The target is a nucleotidyltransferase.

Target sequence: MRASEILAANRQRVLGIVEAHGARNVRVFGSVLRGADKEGSDVDLLVDMPAGTSLFDIAGLQLELQDALGIKVDLCTEGELHLLLKDEILAEARPL

Starting antibody Fv, numbered sequentially along each chain: VH: EVQLVQSGAEVKKPGSSVKVSCKASGGTSRRIYISWVRQAPGQGLEWMGVIIIISGATDYAQKFQGRVTITADESTSTAYMELSSLRSEDTAVYYCARNGDIPQGLGFAYWGQGTLVTVSS VL: NFMLTQPHSVSESPGKTVTISCTRSSGSITSEHVQWYQQRPGSAPTTVIYRNSNRPSGVPDRFSGSIDSSSNSASLTISGLKTEDEADYYCQSVDRSLSAIVFGGGTKLTVL

Computed backbone of the complex, before any changes:
Amino acid sequence: MRASEILAANRQRVLGIVEAHGARNVRVFGSVLRGADKEGSDVDLLVDMPAGTSLFDIAGLQLELQDALGIKVDLCTEGELHLLLKDEILAEARPL
Amino acid sequence: EVQLVQSGAEVKKPGSSVKVSCKASGGTSRRIYISWVRQAPGQGLEWMGVIIIISGATDYAQKFQGRVTITADESTSTAYMELSSLRSEDTAVYYCARNGDIPQGLGFAYWGQGTLVTVSS
Amino acid sequence: NFMLTQPHSVSESPGKTVTISCTRSSGSITSEHVQWYQQRPGSAPTTVIYRNSNRPSGVPDRFSGSIDSSSNSASLTISGLKTEDEADYYCQSVDRSLSAIVFGGGTKLTVL
């Protein structure tokens, strides 16, 4: 099953997990957004975390999303995007 | 394949500082956490702090707050740990350790070879 | 703000089974995942168990991890002991309130 199909089937579950962690504005980017995903592709997600979020809180959210989807999740915040790629990722990312 | 390569052994005098490097290579993970863990002779593992390479954000163990500084150079994927005001009890092997490419919890999938720092008067 | 307590040493004969405990002093052992590391003399640690019970690729299935919430502990079990298993073993968890990694004190395993 492709990563895009898994994400689509679990949209509400993902939104619930993100909200439970206090995060907002979950967006998809990368190969899943472009329809270039294959079986075994990761899911690239971008979120806004609340102020004061620790390094371990972000890692915990990523782990819970990965467990729920059963596939690799690459979770990013805007502050973690590489400067060279940030404008491209923000321009292409779309709401889940 | 992920590799962590550390700088070589150092001999230091009390009161000085040491800066150890850890170059990370390989892997596919965007979120790279590098922790520093030390081990005095015959003793257990002691966590010192962590940095996220891409943002430079850090957390430090309370014991080392004020004496340790962890930095990163994202362009070379290298983390640095600087420990100041060295004392003889700072003699230890200093390891860097990294999270896995697929998040495997809040632990360390990869370890550097260790850097012996000897503080002698 | 918790400690992880391990026995200082354990020993057992080749071919037998050993269990190394890791008891959390406050808060629940189930609130964060537990990792286990093996450190052979003169070497860096390596992961043998992550997230309570999972083995990394290359770690033999005779290594297993478990959680016992009633004793507030994690355990590393090594069956079919080999002389190459002689090493120090550390458990590790996270204190989210302090944003800190916590290691157990370590257990020296001797294979006689």

All structures and binding effects described here are computed rather than measured.

## Round 1: Heavy 33 and 52

The substitutions are heavy tyrosine 33 to methionine and heavy isoleucine 52 to tryptophan. Both original residues rest against target Leu55. The variant is predicted to keep its affinity, and the starting design remains the current lead.

Heavy Met33 only grazes target Leu55 and Ala59. Heavy Trp52 covers target Leu55 and Glu80, while heavy Ile54 loses that glutamate, so gains and losses may cancel.

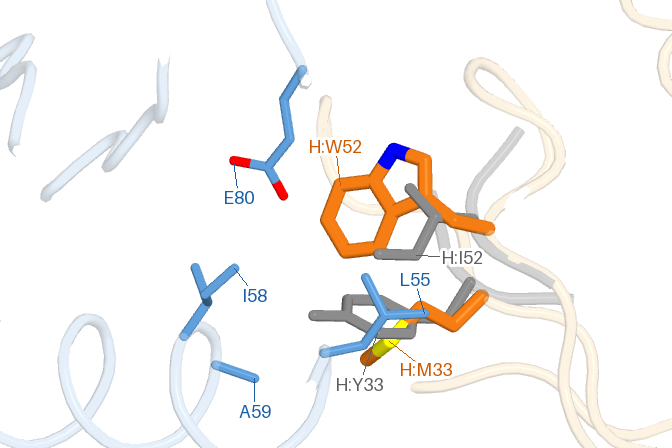
Heavy tyrosine 33 to methionine and isoleucine 52 to tryptophan, old side chains gray and new orange, with target Leu55, Ile58, Ala59 and Glu80 in blue. Only one of the repeated predictions is pictured each time, with dashes for its possible hydrogen bonds; the text goes by what most predictions agree on, which may be fewer bonds.

## Round 2: Heavy 31 and 58

Heavy arginine 31 changes to glycine and heavy threonine 58 to lysine. The arginine hydrogen-bonds to the backbone of target Leu75 and forms a salt bridge with Glu80; the threonine brushes target Leu55. Predicted binding goes down.

The variant cannot be placed reliably on the target. Losing the whole arginine side chain is a plausible cause, but the lysine may contribute.

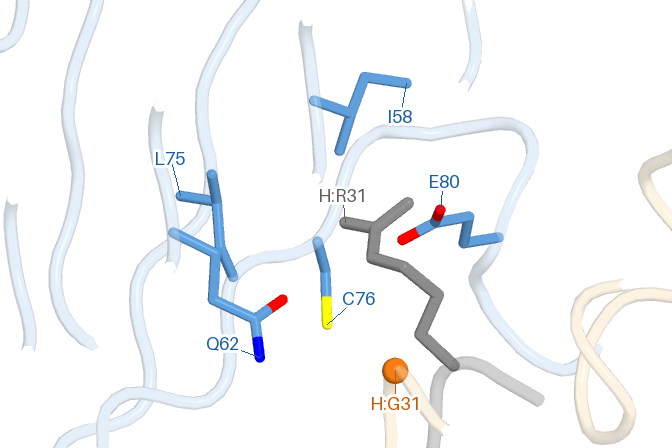
Heavy arginine 31 to glycine, with target Gln62, Leu75 and Glu80.

## Round 3: Heavy 30 and 54

Heavy arginine 30, salt-bridged to target Asp74, changes to lysine, and heavy isoleucine 54, lying against target Glu80, to asparagine. The pair makes modelled binding essentially no different.

Heavy Lys30 pairs with both target Asp44 and Asp74. Heavy Asn54 finds no lasting partner, but heavy Ser55 takes up contact with target Glu80, perhaps compensating.

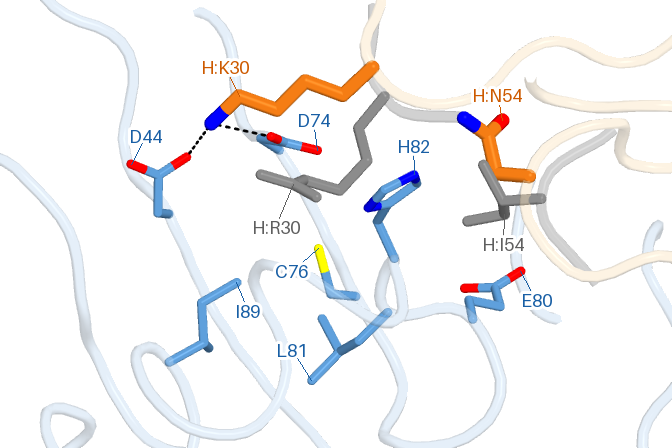
Heavy arginine 30 to lysine and isoleucine 54 to asparagine, with target Asp44, Asp74 and Glu80.

## Round 4: Heavy 31 and light 51

Heavy arginine 31, the partner of target Leu75 and Glu80, changes to methionine. Light arginine 51, which touches target Leu63 and pairs with Asp67, changes to isoleucine. The computed verdict on binding is neutral.

Heavy Met31 and Ser55 lie against target Glu80, light Ile51 skims target Leu63, and light Ser99 loses target Phe56. Two salt bridges disappear at little net cost, suggesting that neither is indispensable.

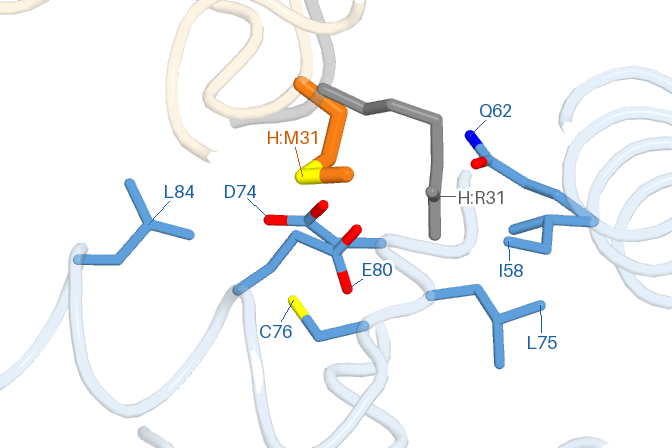
Heavy arginine 31 to methionine, with target Gln62, Leu75 and Glu80.

## Round 5: Heavy 33 and 106

Heavy tyrosine 33, against target Leu55, changes to leucine, and heavy leucine 106, against target Phe56 and Ala59, to glycine. In brief, the prediction is far worse.

No dependable complex emerges. Glycine removes a nonpolar side chain and can loosen a loop, which could be costly on this hydrophobic surface, but the two effects cannot be separated.

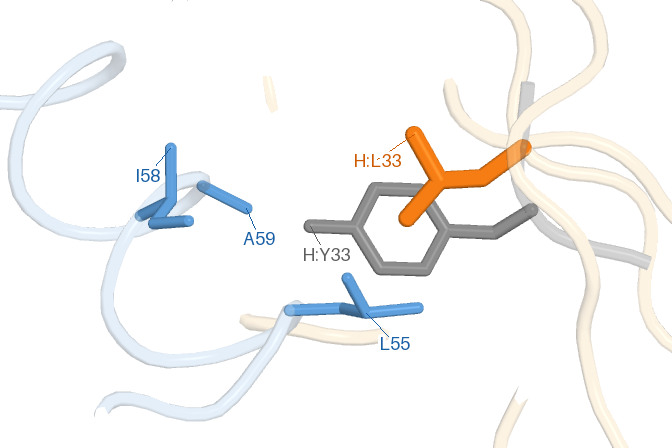
Heavy tyrosine 33 to leucine, with target Leu55, Ile58 and Ala59.

## Round 6: Heavy 30 and 57

Heavy arginine 30, paired with target Asp74, changes to phenylalanine, and heavy alanine 57, in faint contact with target Leu55, to glycine. This variant is expected to retain its affinity.

Heavy Phe30 settles against target Cys76, Glu80 and Leu84, while heavy Ile54 loses the glutamate and heavy Gly57 stays marginal. Nonpolar contact apparently stands in for the salt bridge.

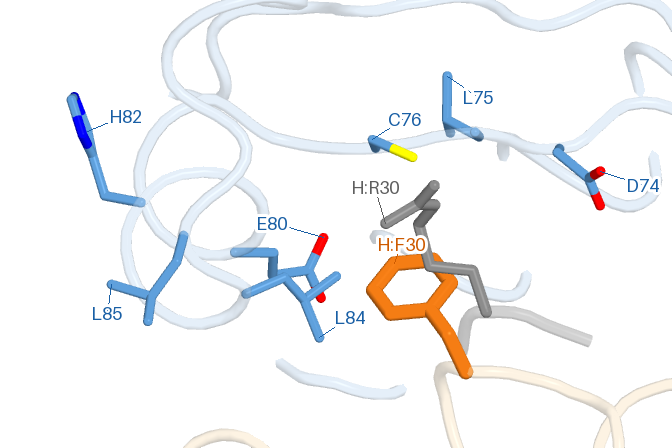
Heavy arginine 30 to phenylalanine, with target Asp74, Cys76, Glu80 and Leu84.

## Round 7: Heavy 33 and light 51

Heavy tyrosine 33 changes to valine and light arginine 51 to tyrosine. The original residues engage target Leu55 and the target Leu63 and Asp67 pair, respectively. Computed binding falls.

The binding geometry is too uncertain to interpret. Valine may be too short to replace the ring, though either substitution could be responsible.

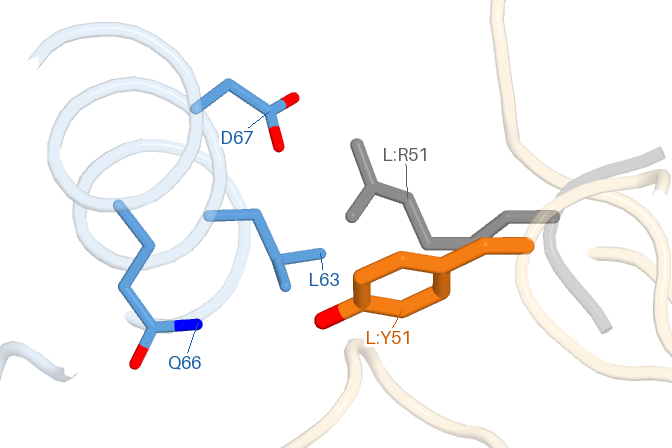
Light arginine 51 to tyrosine, with target Leu63, Gln66 and Asp67.

## Round 8: Heavy 57 and light 99

Heavy alanine 57, which just reaches target Leu55, changes to lysine, and light serine 99, against target Phe56, to alanine. Together they make predicted binding stronger, and the variant becomes the current lead.

Heavy Lys57 lies along target Leu55 and hydrogen-bonds to the backbone of target Thr53, while light Ala99 stays on target Phe56. Heavy Arg30 and Ile52 add contact with target Asp74 and Glu80, respectively. Lysine's hydrocarbon stem and polar tip seem suited to the edge of a hydrophobic patch, although the less polar alanine may also help.

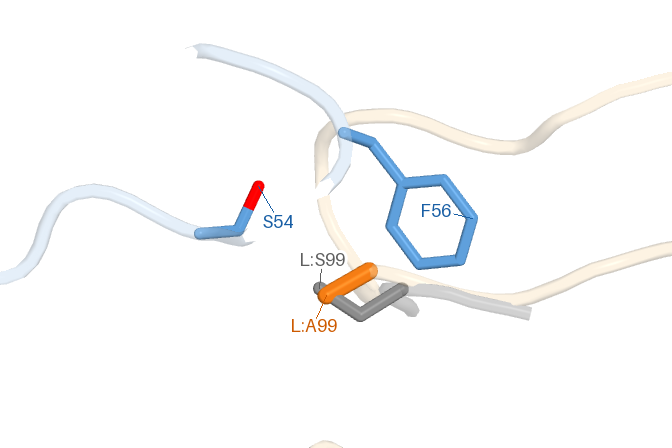
Light serine 99 to alanine, with target Ser54 and Phe56.

## Round 9: Heavy 102 and light 100

Heavy isoleucine 102 changes to lysine and light alanine 100 to serine. The originals make glancing contact with target Gln66 and Phe56, respectively. The modelled verdict is unfavorable.

Heavy Lys102 has no stable partner, light Ser100 still grazes target Phe56, and heavy Ile52 loses target Glu80. Added polarity without new bonds may be the cost, but these small contact changes explain little.

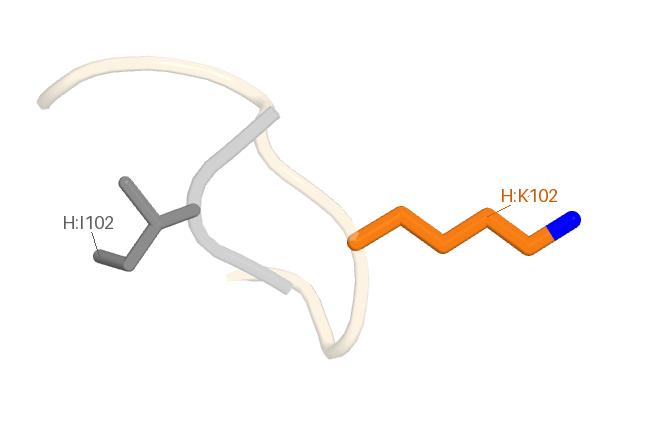
Heavy isoleucine 102 to lysine, with the old binder laid onto the new pose and no target residue close enough to draw.

## Round 10: Heavy 31

Heavy arginine 31 changes to tyrosine. In the current lead, the arginine hydrogen-bonds to target Gln62 and the Leu75 backbone, and both touches and salt-bridges target Glu80. In a word, predicted binding is worse.

Heavy Tyr31 contacts and hydrogen-bonds to target Glu80 alone, while heavy Tyr33 loses target Leu55 and heavy Ile54 loses target Glu80. Since flexible methionine is tolerated in round 4, a rigid ring disturbing its neighbors is a likelier explanation than lost charge alone.

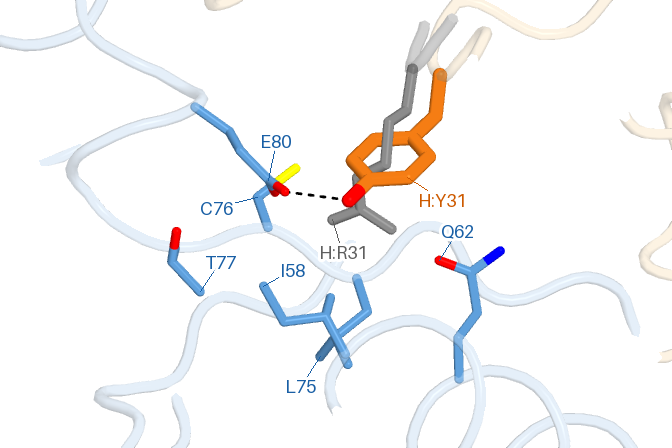
Heavy arginine 31 to tyrosine, with target Gln62, Leu75 and Glu80.

## Round 11: Heavy 102 and light 101

Heavy isoleucine 102, brushing target Gln66, changes to methionine, and light isoleucine 101, against target Phe56, to serine. The variant gains predicted affinity and becomes the current lead.

Heavy Met102 makes fuller contact with target Gln66, and light Ser101 still meets target Phe56. Heavy Ile52 loses target Glu80, and light Ala99 loses target Phe56. Methionine's longer, unbranched chain may follow the target helix better, but its contribution is not isolated here.

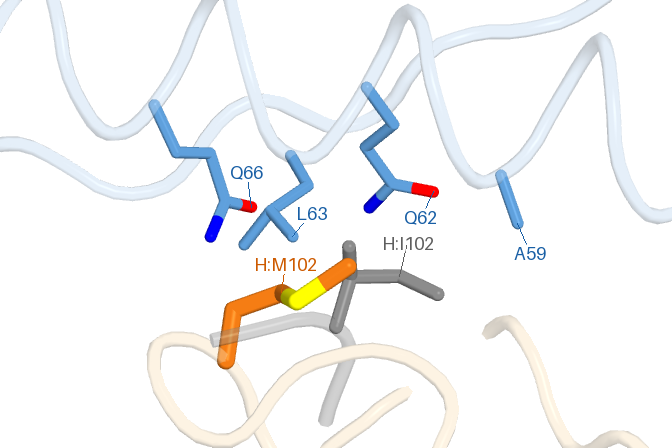
Heavy isoleucine 102 to methionine, with target Gln62, Leu63 and Gln66.

## Round 12: Heavy 33 and 102

Heavy tyrosine 33, on target Leu55, changes to leucine, and heavy methionine 102, on target Gln66, to aspartate. Predicted binding drops sharply.

Heavy Leu33 only skims target Leu55 and Ala59, heavy Asp102 hydrogen-bonds to target Gln66, and light Ser101 loses target Phe56. A carboxylate may be unwelcome beside a target helix bearing Leu63 and Asp67. Heavy Leu33 also features in the large loss of round 5, yet methionine there is tolerated with equally faint contacts, so the cause remains unresolved.

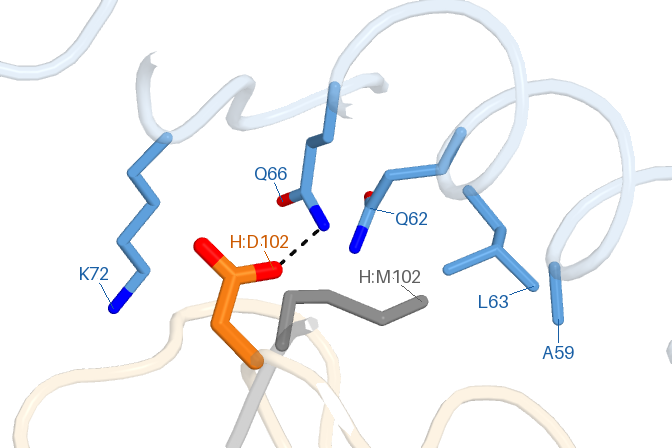
Heavy methionine 102 to aspartate, with target Gln62, Leu63, Gln66 and Lys72.

## Round 13: Heavy 99

Heavy asparagine 99, which has no consistent contact with the target, changes to methionine. This makes computed binding stronger, and the substitution joins the current lead.

Heavy Met99 just reaches target Ala59, heavy Leu106 gains target Gly60, and light Ser101 loses target Phe56. With so little direct contact, the benefit may be indirect, a nonpolar side chain helping to seat its loop against the helix.

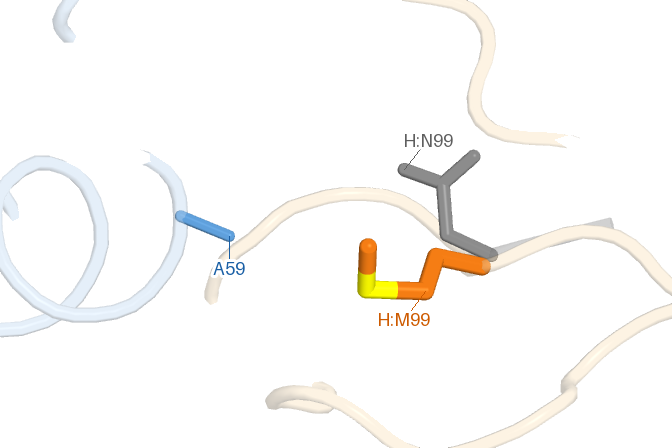
Heavy asparagine 99 to methionine, with target Ala59.

## Round 14: Light 51

Light arginine 51, resting on target Leu63 and salt-bridged to Asp67, changes to tyrosine, this time alone. The predicted effect on binding is unfavorable.

Light Tyr51 touches both residues and hydrogen-bonds to the aspartate, but heavy Met102 loses target Leu63. Isoleucine also forfeits the salt bridge in round 4 without a net penalty, so the ring may hurt by crowding the methionine away.

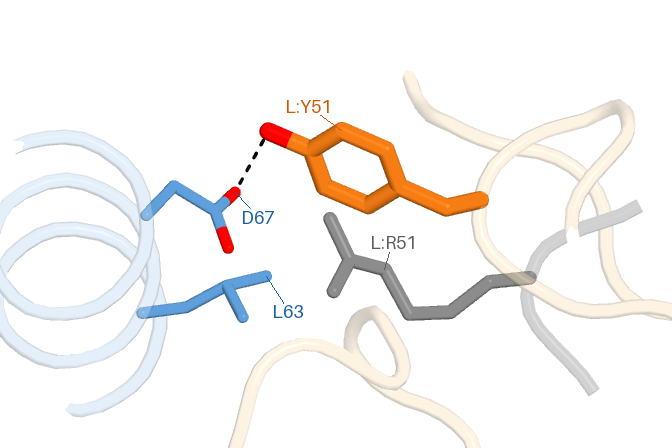
Light arginine 51 to tyrosine, with target Leu63 and Asp67.

## Round 15: Heavy 52 and 102

Heavy isoleucine 52, against target Leu55, changes to leucine. Heavy methionine 102, now spanning target Gln62, Leu63 and Gln66, returns to isoleucine. Summed up in a word, the prediction is neutral.

Heavy Ile102 keeps only target Gln66, and heavy Leu106 loses target Gly60. Heavy Leu52 adds target Glu80, and light Ser101 regains target Phe56. Either these gains compensate or methionine's advantage is modest. The current lead is unchanged.

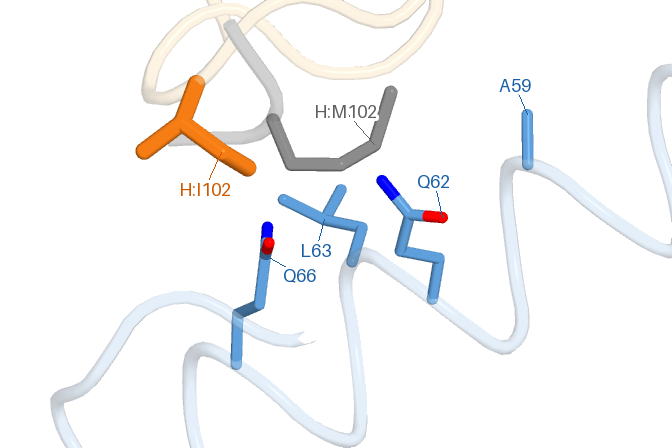
Heavy methionine 102 to isoleucine, with target Gln62, Leu63 and Gln66.

## Round 16: Heavy 29

Heavy serine 29, in slight contact with target Lys72, changes to threonine. Modelled binding stays put.

Heavy Thr29 makes no persistent contact, and heavy Arg30 loses the salt bridge it has with target Asp44 in the current lead. Both interactions appear to count for little.

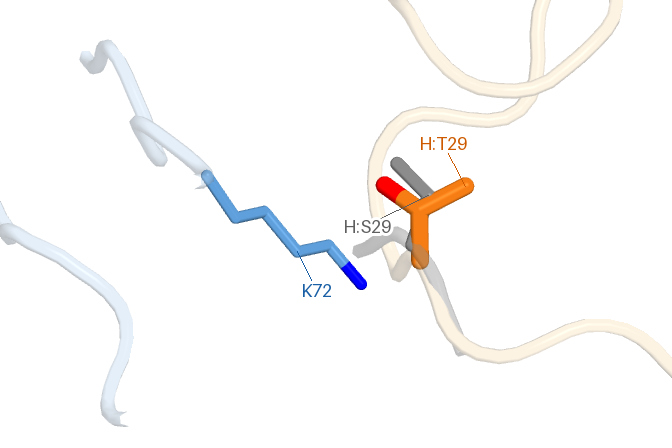
Heavy serine 29 to threonine, with target Lys72.

## Round 17: Heavy 30 and 102

Heavy arginine 30, paired with target Asp44 and Asp74, changes to asparagine. Heavy methionine 102, across target Gln62, Leu63 and Gln66, changes to phenylalanine. The pair leaves predicted binding about the same and is not kept.

Heavy Asn30 merely grazes target Asp74, while heavy Phe102 covers target Leu63 and Gln66. The ring probably preserves enough nonpolar contact, and salt bridges often add little where water competes for the charges.

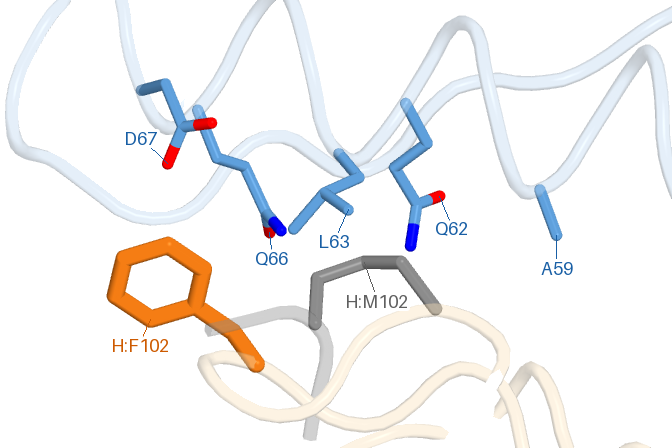
Heavy methionine 102 to phenylalanine, with target Gln62, Leu63 and Gln66.

## What the predictions favor

The best design is the lead from round 13, predicted to bind far better than the start. It carries heavy alanine 57 to lysine, heavy asparagine 99 to methionine, heavy isoleucine 102 to methionine, light serine 99 to alanine and light isoleucine 101 to serine.

Final sequence: VH: EVQLVQSGAEVKKPGSSVKVSCKASGGTSRRIYISWVRQAPGQGLEWMGVIIIISGKTDYAQKFQGRVTITADESTSTAYMELSSLRSEDTAVYYCARMGDMPQGLGFAYWGQGTLVTVSS VL: NFMLTQPHSVSESPGKTVTISCTRSSGSITSEHVQWYQQRPGSAPTTVIYRNSNRPSGVPDRFSGSIDSSSNSASLTISGLKTEDEADYYCQSVDRSLAASVFGGGTKLTVL

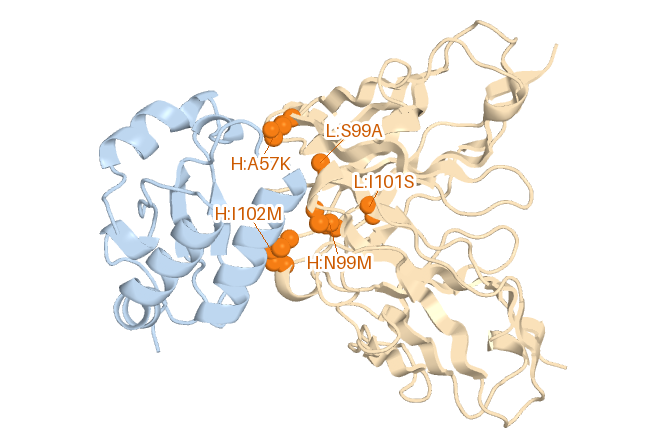
The final complex, target pale blue and binder pale orange, with side chains that differ from the start as orange spheres.

The predictions favor nonpolar cover along the target helix from Leu55 to Gln66. In the confidently modelled final interface, heavy Tyr33, Val50, Ile52 and Lys57 surround target Leu55, while heavy Trp47 and Val50 and light Val94 and Arg96 meet target Phe56. Heavy Leu106 covers target Ala59 and Gly60. Methionine is preferred to asparagine at heavy 99, and methionine, isoleucine or phenylalanine appears to suit heavy 102.

Polar contacts border this patch. Heavy Lys57 and Asp59 hydrogen-bond to the target backbone, and heavy Arg31, light Arg51 and light Arg96 pair with target Glu80, Asp67 and Asp57, respectively. Shape may matter more than charge: heavy 31 seems to want a long, flexible side chain, whereas heavy 30 accepts charged, polar and aromatic ones.

The predictions argue most directly against tyrosine at heavy 31 or light 51. On the weaker evidence of paired substitutions, they also discourage glycine at heavy 31 or 106, leucine or valine at heavy 33, and a charge of either sign at heavy 102.